# Designing a nanobody against UPF0102 protein FJW68_04660

How can a binder cover a surface where greasy side chains, polar groups and exposed backbone lie side by side? Burying nonpolar groups is favorable, but buried polar groups need hydrogen-bond partners. This is the problem posed by a site spanning helix, strand and loops on UPF0102 protein FJW68_04660, from an Actinomycetota bacterium.

Target sequence: MIPKKILGKYGEKHACKFLLGNGYKIIENNYRCRYGEIDIIAFKDNIFYFIEVKTRQSKEFGEPEESIDLPKLKKICLAAQHYISCKNLLECDYRFDAISVIVCNNKPAFKHINNIIQ

Starting nanobody: QVQLVESGGGLVQAGGSLRLSCTASGRTSDLFAVAWFRQAPGKERDRVSAITLRNGSTWYHDSVKGRFTISRDNAKNTVYLQMNSLKPEDTAVYYCAAAKIPRRNRAESYDYWGQGTQVTVSS

Structure prediction before any mutation:
Amino acid sequence: MIPKKILGKYGEKHACKFLLGNGYKIIENNYRCRYGEIDIIAFKDNIFYFIEVKTRQSKEFGEPEESIDLPKLKKICLAAQHYISCKNLLECDYRFDAISVIVCNNKPAFKHINNIIQ
Amino acid sequence: QVQLVESGGGLVQAGGSLRLSCTASGRTSDLFAVAWFRQAPGKERDRVSAITLRNGSTWYHDSVKGRFTISRDNAKNTVYLQMNSLKPEDTAVYYCAAAKIPRRNRAESYDYWGQGTQVTVSS
């Protein structure tokens, strides 16, 4: 079984591989600023994606997943605002997504959740 | 809620200048960006310029680059559009719009709108 700290890094690594396999370009990992952080910034079809990765271990029959709580969503939004301003990306389109990585029997399964910030 | 009020529109001869103001009131601390849109009769609203409120990053439509300047005064919760070298094709209703979060770069992505101010540029 993977320790919690390593589980998060495992999930982020595999989320990047999942995105690459689905035609995304990885722009940046673990973007941090004074307002918050974004796990993955990706680009596909002329849209920037700000992606939160949630990783869990599951004993097979667990119900997946949770919404990201409101304080976390606010931090992601503020970090994205900072990124957009600093990179002068006002002309571009943006989306906020999540990838849920569920590790069962040491195998990752992915759920791509679109549009987590309305 | 946020309310936006535009001012500064009017009639001006070609080559002249106008300065539009957009003053925000209410819960303005969460606003990400302010943009100016314009709509000529029979046309869709087009984004003319935008500014981010935290860092002051700006954007201009190609048709107005070098002639229009967007700026902000955060102490007054006001965004300005200085319009120089005005042309008859700049004639439109100008709208101020504000967005709380980064989303699509289109009119439907803006959360709050002013009532609009008419700008008419005569030959």

No binder here has been made or assayed; all structures and outcomes are computed. Numbering runs sequentially along each chain, without an antibody scheme. Each design is built on and compared with the working design, the best so far.

1. Binder Thr58 grazes target Asn88 and Leu90, while Pro102 in CDR3 rests against target Gln81, Ile84, Tyr94 and Phe96. What is the predicted effect on binding of changing threonine 58 to leucine and proline 102 to asparagine? Strongly negative, with no reliable pose. Asparagine probably suits this largely nonpolar patch poorly, though either replacement could be responsible.

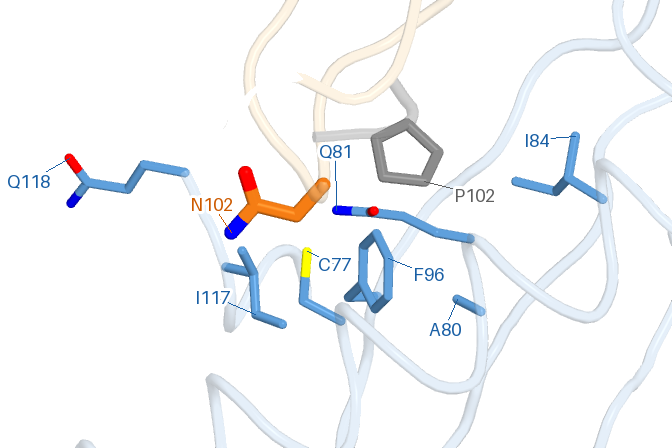
Proline 102 to asparagine, overlaid on the earlier pose near target Gln81, Ile84 and Phe96, with the old side chain gray, the new orange and target residues blue. Throughout, dashed lines are the polar contacts of just the one model drawn; the discussion ignores those that don't recur across predictions.

2. Binder Asp30 in CDR1 has no lasting target contact, and Arg54 in CDR2 touches target Tyr35. Does changing aspartate 30 to proline and arginine 54 to leucine compromise recognition? No, predicted recognition improves, and both are kept. Pro30 makes no steady contact either, but Leu54 reaches target Tyr35, Gln81 and His82. Better nonpolar packing is plausible, although the replacements are not separated.

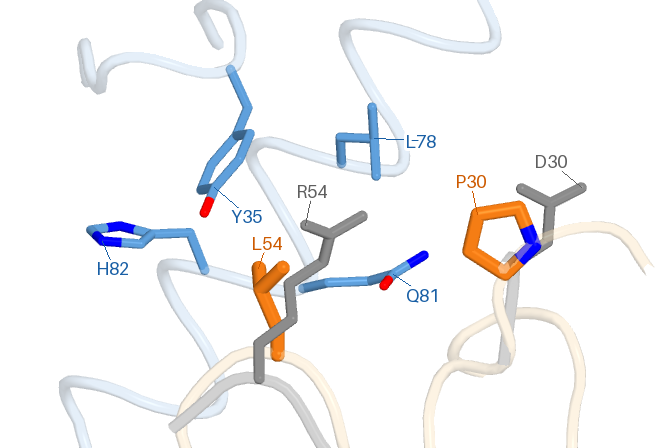
Arginine 54 to leucine and aspartate 30 to proline, with target Tyr35, Gln81 and His82.

3. Binder Leu53 has no steady contact, while Ile101 meets target Cys77, Ile117 and Gln118. Is affinity gained or lost on changing leucine 53 to tryptophan and isoleucine 101 to leucine? Predicted affinity falls sharply, and no dependable pose emerges. Tryptophan's bulk or leucine's different branching may disturb the loops.

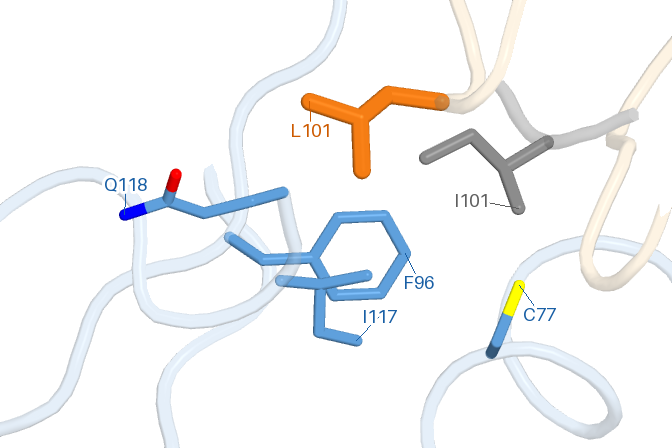
Isoleucine 101 to leucine near target Cys77, Ile117 and Gln118.

4. Binder Leu54 lies against target Tyr35, Gln81 and His82. Does changing leucine 54 to isoleucine leave less affinity? No, the model gives it more, and Ile54 stays. Its partners are unchanged, but binder Thr52 now packs against target Ser85, and binder Asn55 trades packing for a hydrogen bond to that serine. Branching nearer the backbone may seat CDR2 better.

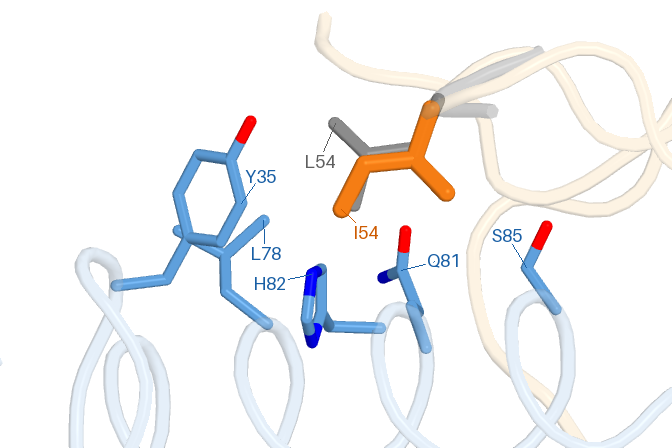
Leucine 54 to isoleucine among target Tyr35, Gln81, His82 and Ser85.

5. Binder Ser57 touches target Ser85 and hydrogen-bonds to its backbone; Trp59 covers target Leu90 and Glu91, hydrogen-bonding to the latter. Does changing serine 57 to asparagine and tryptophan 59 to isoleucine strengthen binding? No, predicted binding is far weaker, without a trustworthy pose. Isoleucine lacks tryptophan's broad ring and hydrogen-bond donor, and asparagine may crowd the helix.

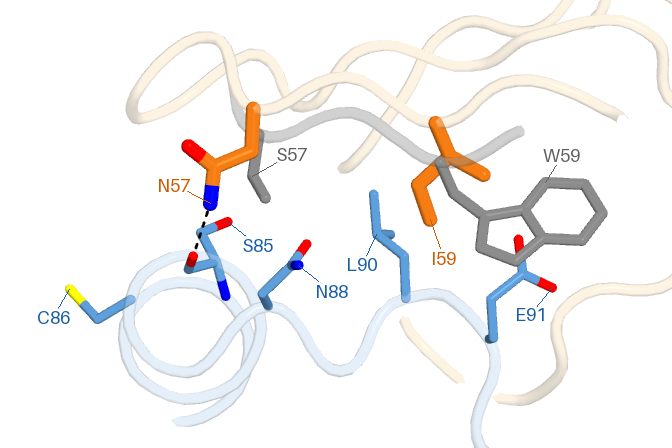
Serine 57 to asparagine and tryptophan 59 to isoleucine near target Ser85, Leu90 and Glu91.

6. Binder Ser57 still bonds to target Ser85, and Arg104 leans on target Asp93. How does changing serine 57 to alanine and arginine 104 to glutamine affect predicted binding? Positively, so both enter the working design. Ala57 keeps the packing without the hydrogen bond, and Gln104 still touches Asp93. Removing a positive charge, which lay near target Arg95 in the starting model, may help, but neither replacement is isolated.

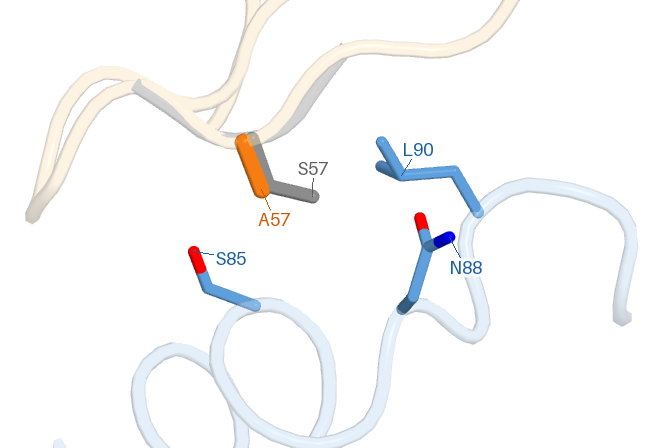
Serine 57 to alanine beside target Ser85, Asn88 and Leu90.

7. Binder Thr52 hydrogen-bonds to target Ser85 and packs against it and Leu90; Gln104 touches target Asp93. Does changing threonine 52 to arginine and glutamine 104 to valine impair recognition? Yes, severely in the model, which finds no convincing pose. Arginine may be too long for threonine's space, though valine could also contribute.

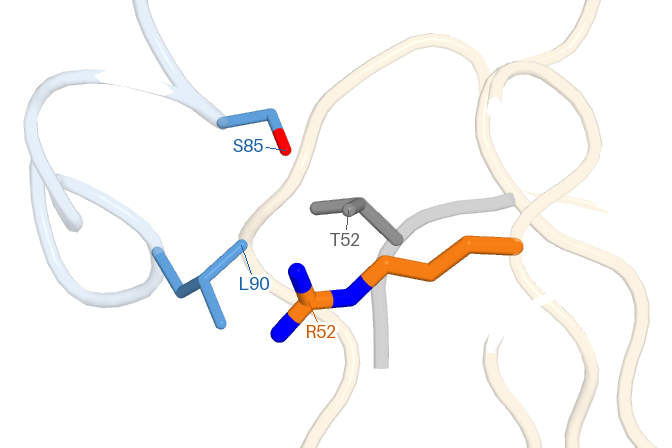
Threonine 52 to arginine near target Ser85 and Leu90.

8. Binder Ile54 contacts target Tyr35, Gln81 and His82, and Pro102 occupies the patch around target Ile84 and Phe96. Does affinity rise or fall on changing isoleucine 54 to glutamine and proline 102 to phenylalanine? It is predicted to fall steeply. Gln54 swaps its packing for a hydrogen bond to Tyr35. Phe102 touches target Leu90 and Tyr94 but misses Gln81, Ile84 and Phe96, suggesting that the larger ring cannot sit where proline does.

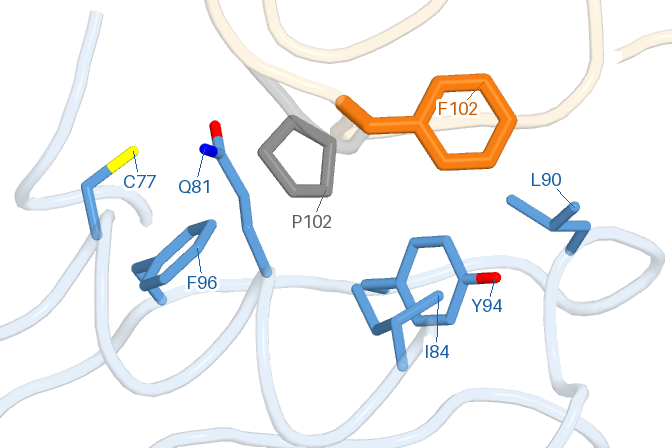
Proline 102 to phenylalanine with target Ile84, Leu90, Tyr94 and Phe96.

9. Binder Phe32 in CDR1 covers target Gln81 and Ile84, and Ile101 meets target Cys77, Ile117 and Gln118. Is less affinity retained after changing phenylalanine 32 to aspartate and isoleucine 101 to tyrosine? Yes, much less is predicted, and the pose is uncertain. Burying a charge against Ile84 is probably costly, and tyrosine may fit poorly.

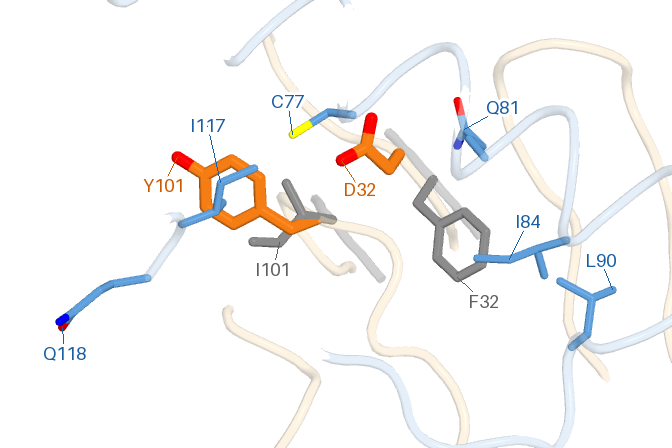
Phenylalanine 32 to aspartate and isoleucine 101 to tyrosine near target Cys77, Gln81, Ile84 and Ile117.

10. Binder Pro102 holds its usual patch, while Asn105 forms hydrogen bonds to the backbone of target Glu91 and, through its own backbone, to Asp93. Does changing proline 102 to alanine and asparagine 105 to tyrosine tighten binding? No, computed binding weakens greatly. Ala102 offers only a backbone hydrogen bond to target Gln81, and Tyr105 packs against Glu91 and Cys92 without asparagine's bonds. Either loss could unseat CDR3.

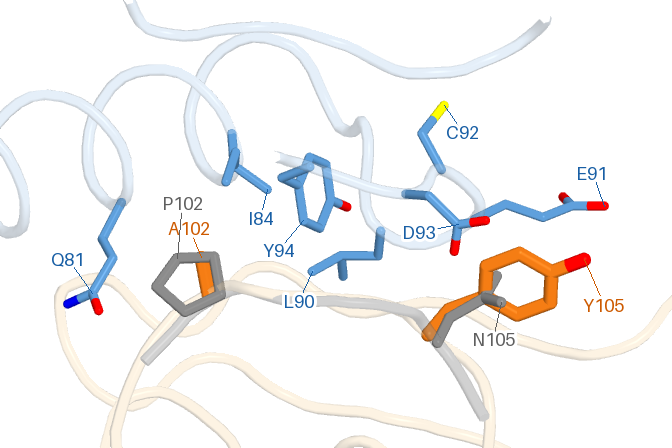
Proline 102 to alanine and asparagine 105 to tyrosine with target Gln81, Glu91, Cys92 and Asp93.

11. Binder Asn55 hydrogen-bonds to target Ser85. What does changing asparagine 55 to isoleucine do to predicted binding? It does great harm. Ile55 packs against target His82 and Ser85, while binder Ile54 loses His82. In this setting, the new packing apparently cannot repay the lost bond and the neighbor's lost contact.

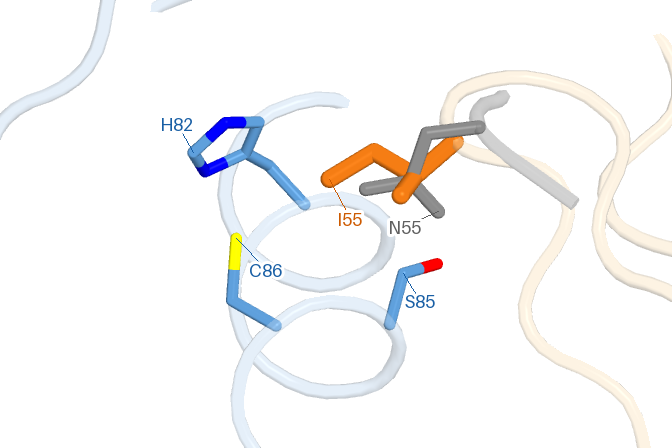
Asparagine 55 to isoleucine beside target His82, Ser85 and Cys86.

12. Binder Leu31 only brushes target Gln81. Does changing leucine 31 to methionine compromise recognition? No, predicted recognition is essentially unaffected, and leucine stays. Methionine is equally peripheral, which probably explains the indifference.

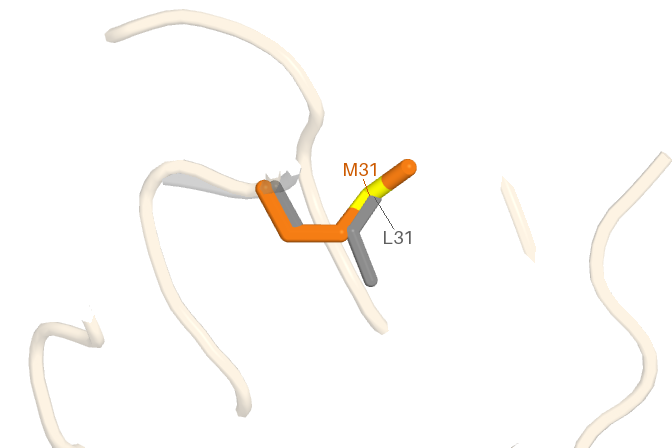
Leucine 31 to methionine, with no target residue near enough to draw.

13. Binder Ala50 in CDR2 scarcely reaches target Leu90, and Asn55 bonds to target Ser85. Is affinity gained or lost on changing alanine 50 to leucine and asparagine 55 to isoleucine? A gain is predicted, and both are adopted. Leu50 packs against Leu90 as binder Thr52 lets go of it. Ile55 now meets target Ser85 and Cys86, and binder Ile54 keeps target His82. Since Ile55 alone fares badly in design 11, Leu50 makes the difference, perhaps by filling a gap and shifting the loop.

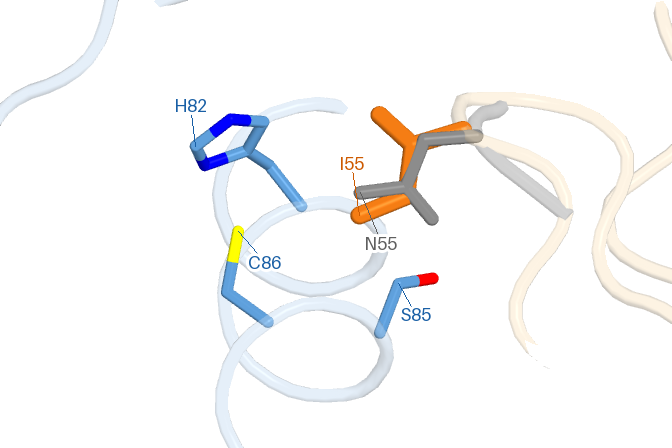
Asparagine 55 to isoleucine with target His82, Ser85 and Cys86.

14. Binder Leu31 still just skims target Gln81. Does changing leucine 31 to methionine in the updated working design leave less affinity? No, predicted affinity is about the same, so leucine remains. Methionine again makes only glancing contact, probably too little to matter.

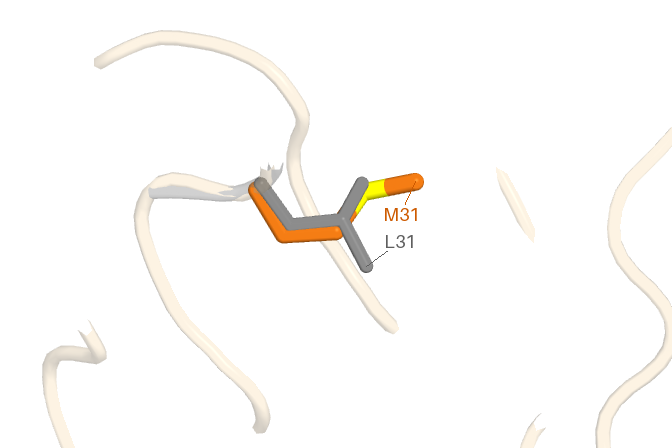
Leucine 31 to methionine, with no target residue within drawing range.

15. Binder Phe32 packs against target Gln81 and Ile84. Does changing phenylalanine 32 to asparagine strengthen binding? No, modelled binding is far weaker. Asn32 hydrogen-bonds to Gln81 but leaves Ile84. Binder Ile54 also moves off target Tyr35 and Gln81, and Thr52 loses its bond to target Ser85. The ring probably both covers the helix and steadies CDR2.

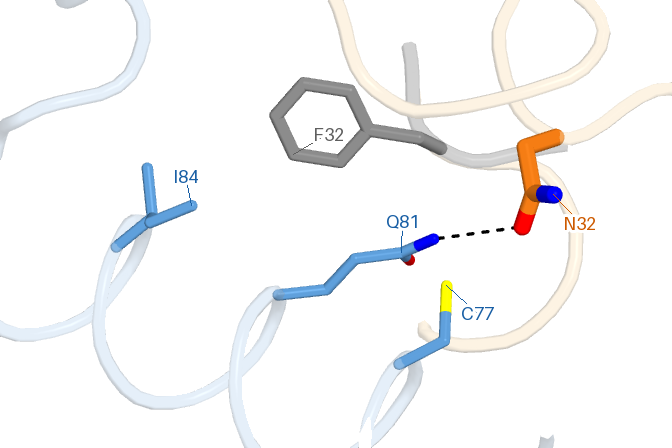
Phenylalanine 32 to asparagine near target Cys77, Gln81 and Ile84.

Design 13 is the best overall, with a confidently modelled interface and far better predicted binding than the start. It carries Pro30, Leu50, Ile54, Ile55, Ala57 and Gln104.

Final sequence: QVQLVESGGGLVQAGGSLRLSCTASGRTSPLFAVAWFRQAPGKERDRVSLITLIIGATWYHDSVKGRFTISRDNAKNTVYLQMNSLKPEDTAVYYCAAAKIPRQNRAESYDYWGQGTQVTVSS

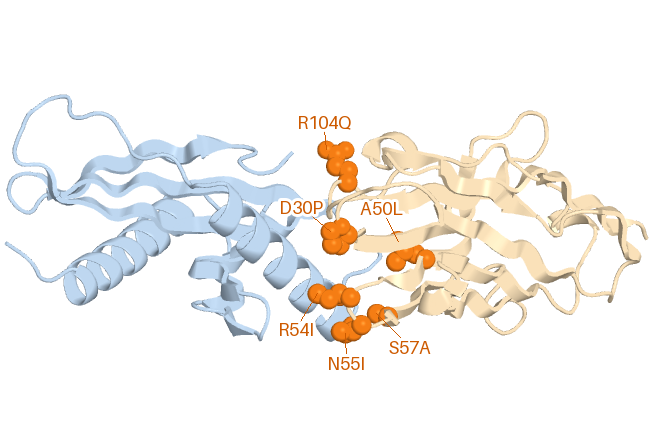
The final complex, with the target pale blue, the binder pale orange and side chains that differ from the start as orange spheres.

The predictions favor closely fitted nonpolar side chains along the target's helix: binder Phe32 over Gln81 and Ile84, Ile54 against Tyr35, Gln81 and His82, Ile101 at Cys77, and compact Pro102 between Ile84, Tyr94 and Phe96. Target Leu90 is best covered by binder Leu50 and Trp59, while target Ser85 suits small residues at binder positions 52 and 57. Hydrogen bonds from binder Arg47, Trp59, Arg103 and Asn105 secure the target's stretch from Leu90 to Tyr94, with neutral Gln104 alongside.

The models argue against trading nonpolar packing for a polar group, most clearly at binder position 32, and against using Ile55 without Leu50. Replacing Thr52, Trp59, Ile101, Pro102 or Asn105 also looks risky, though that evidence comes only from paired replacements.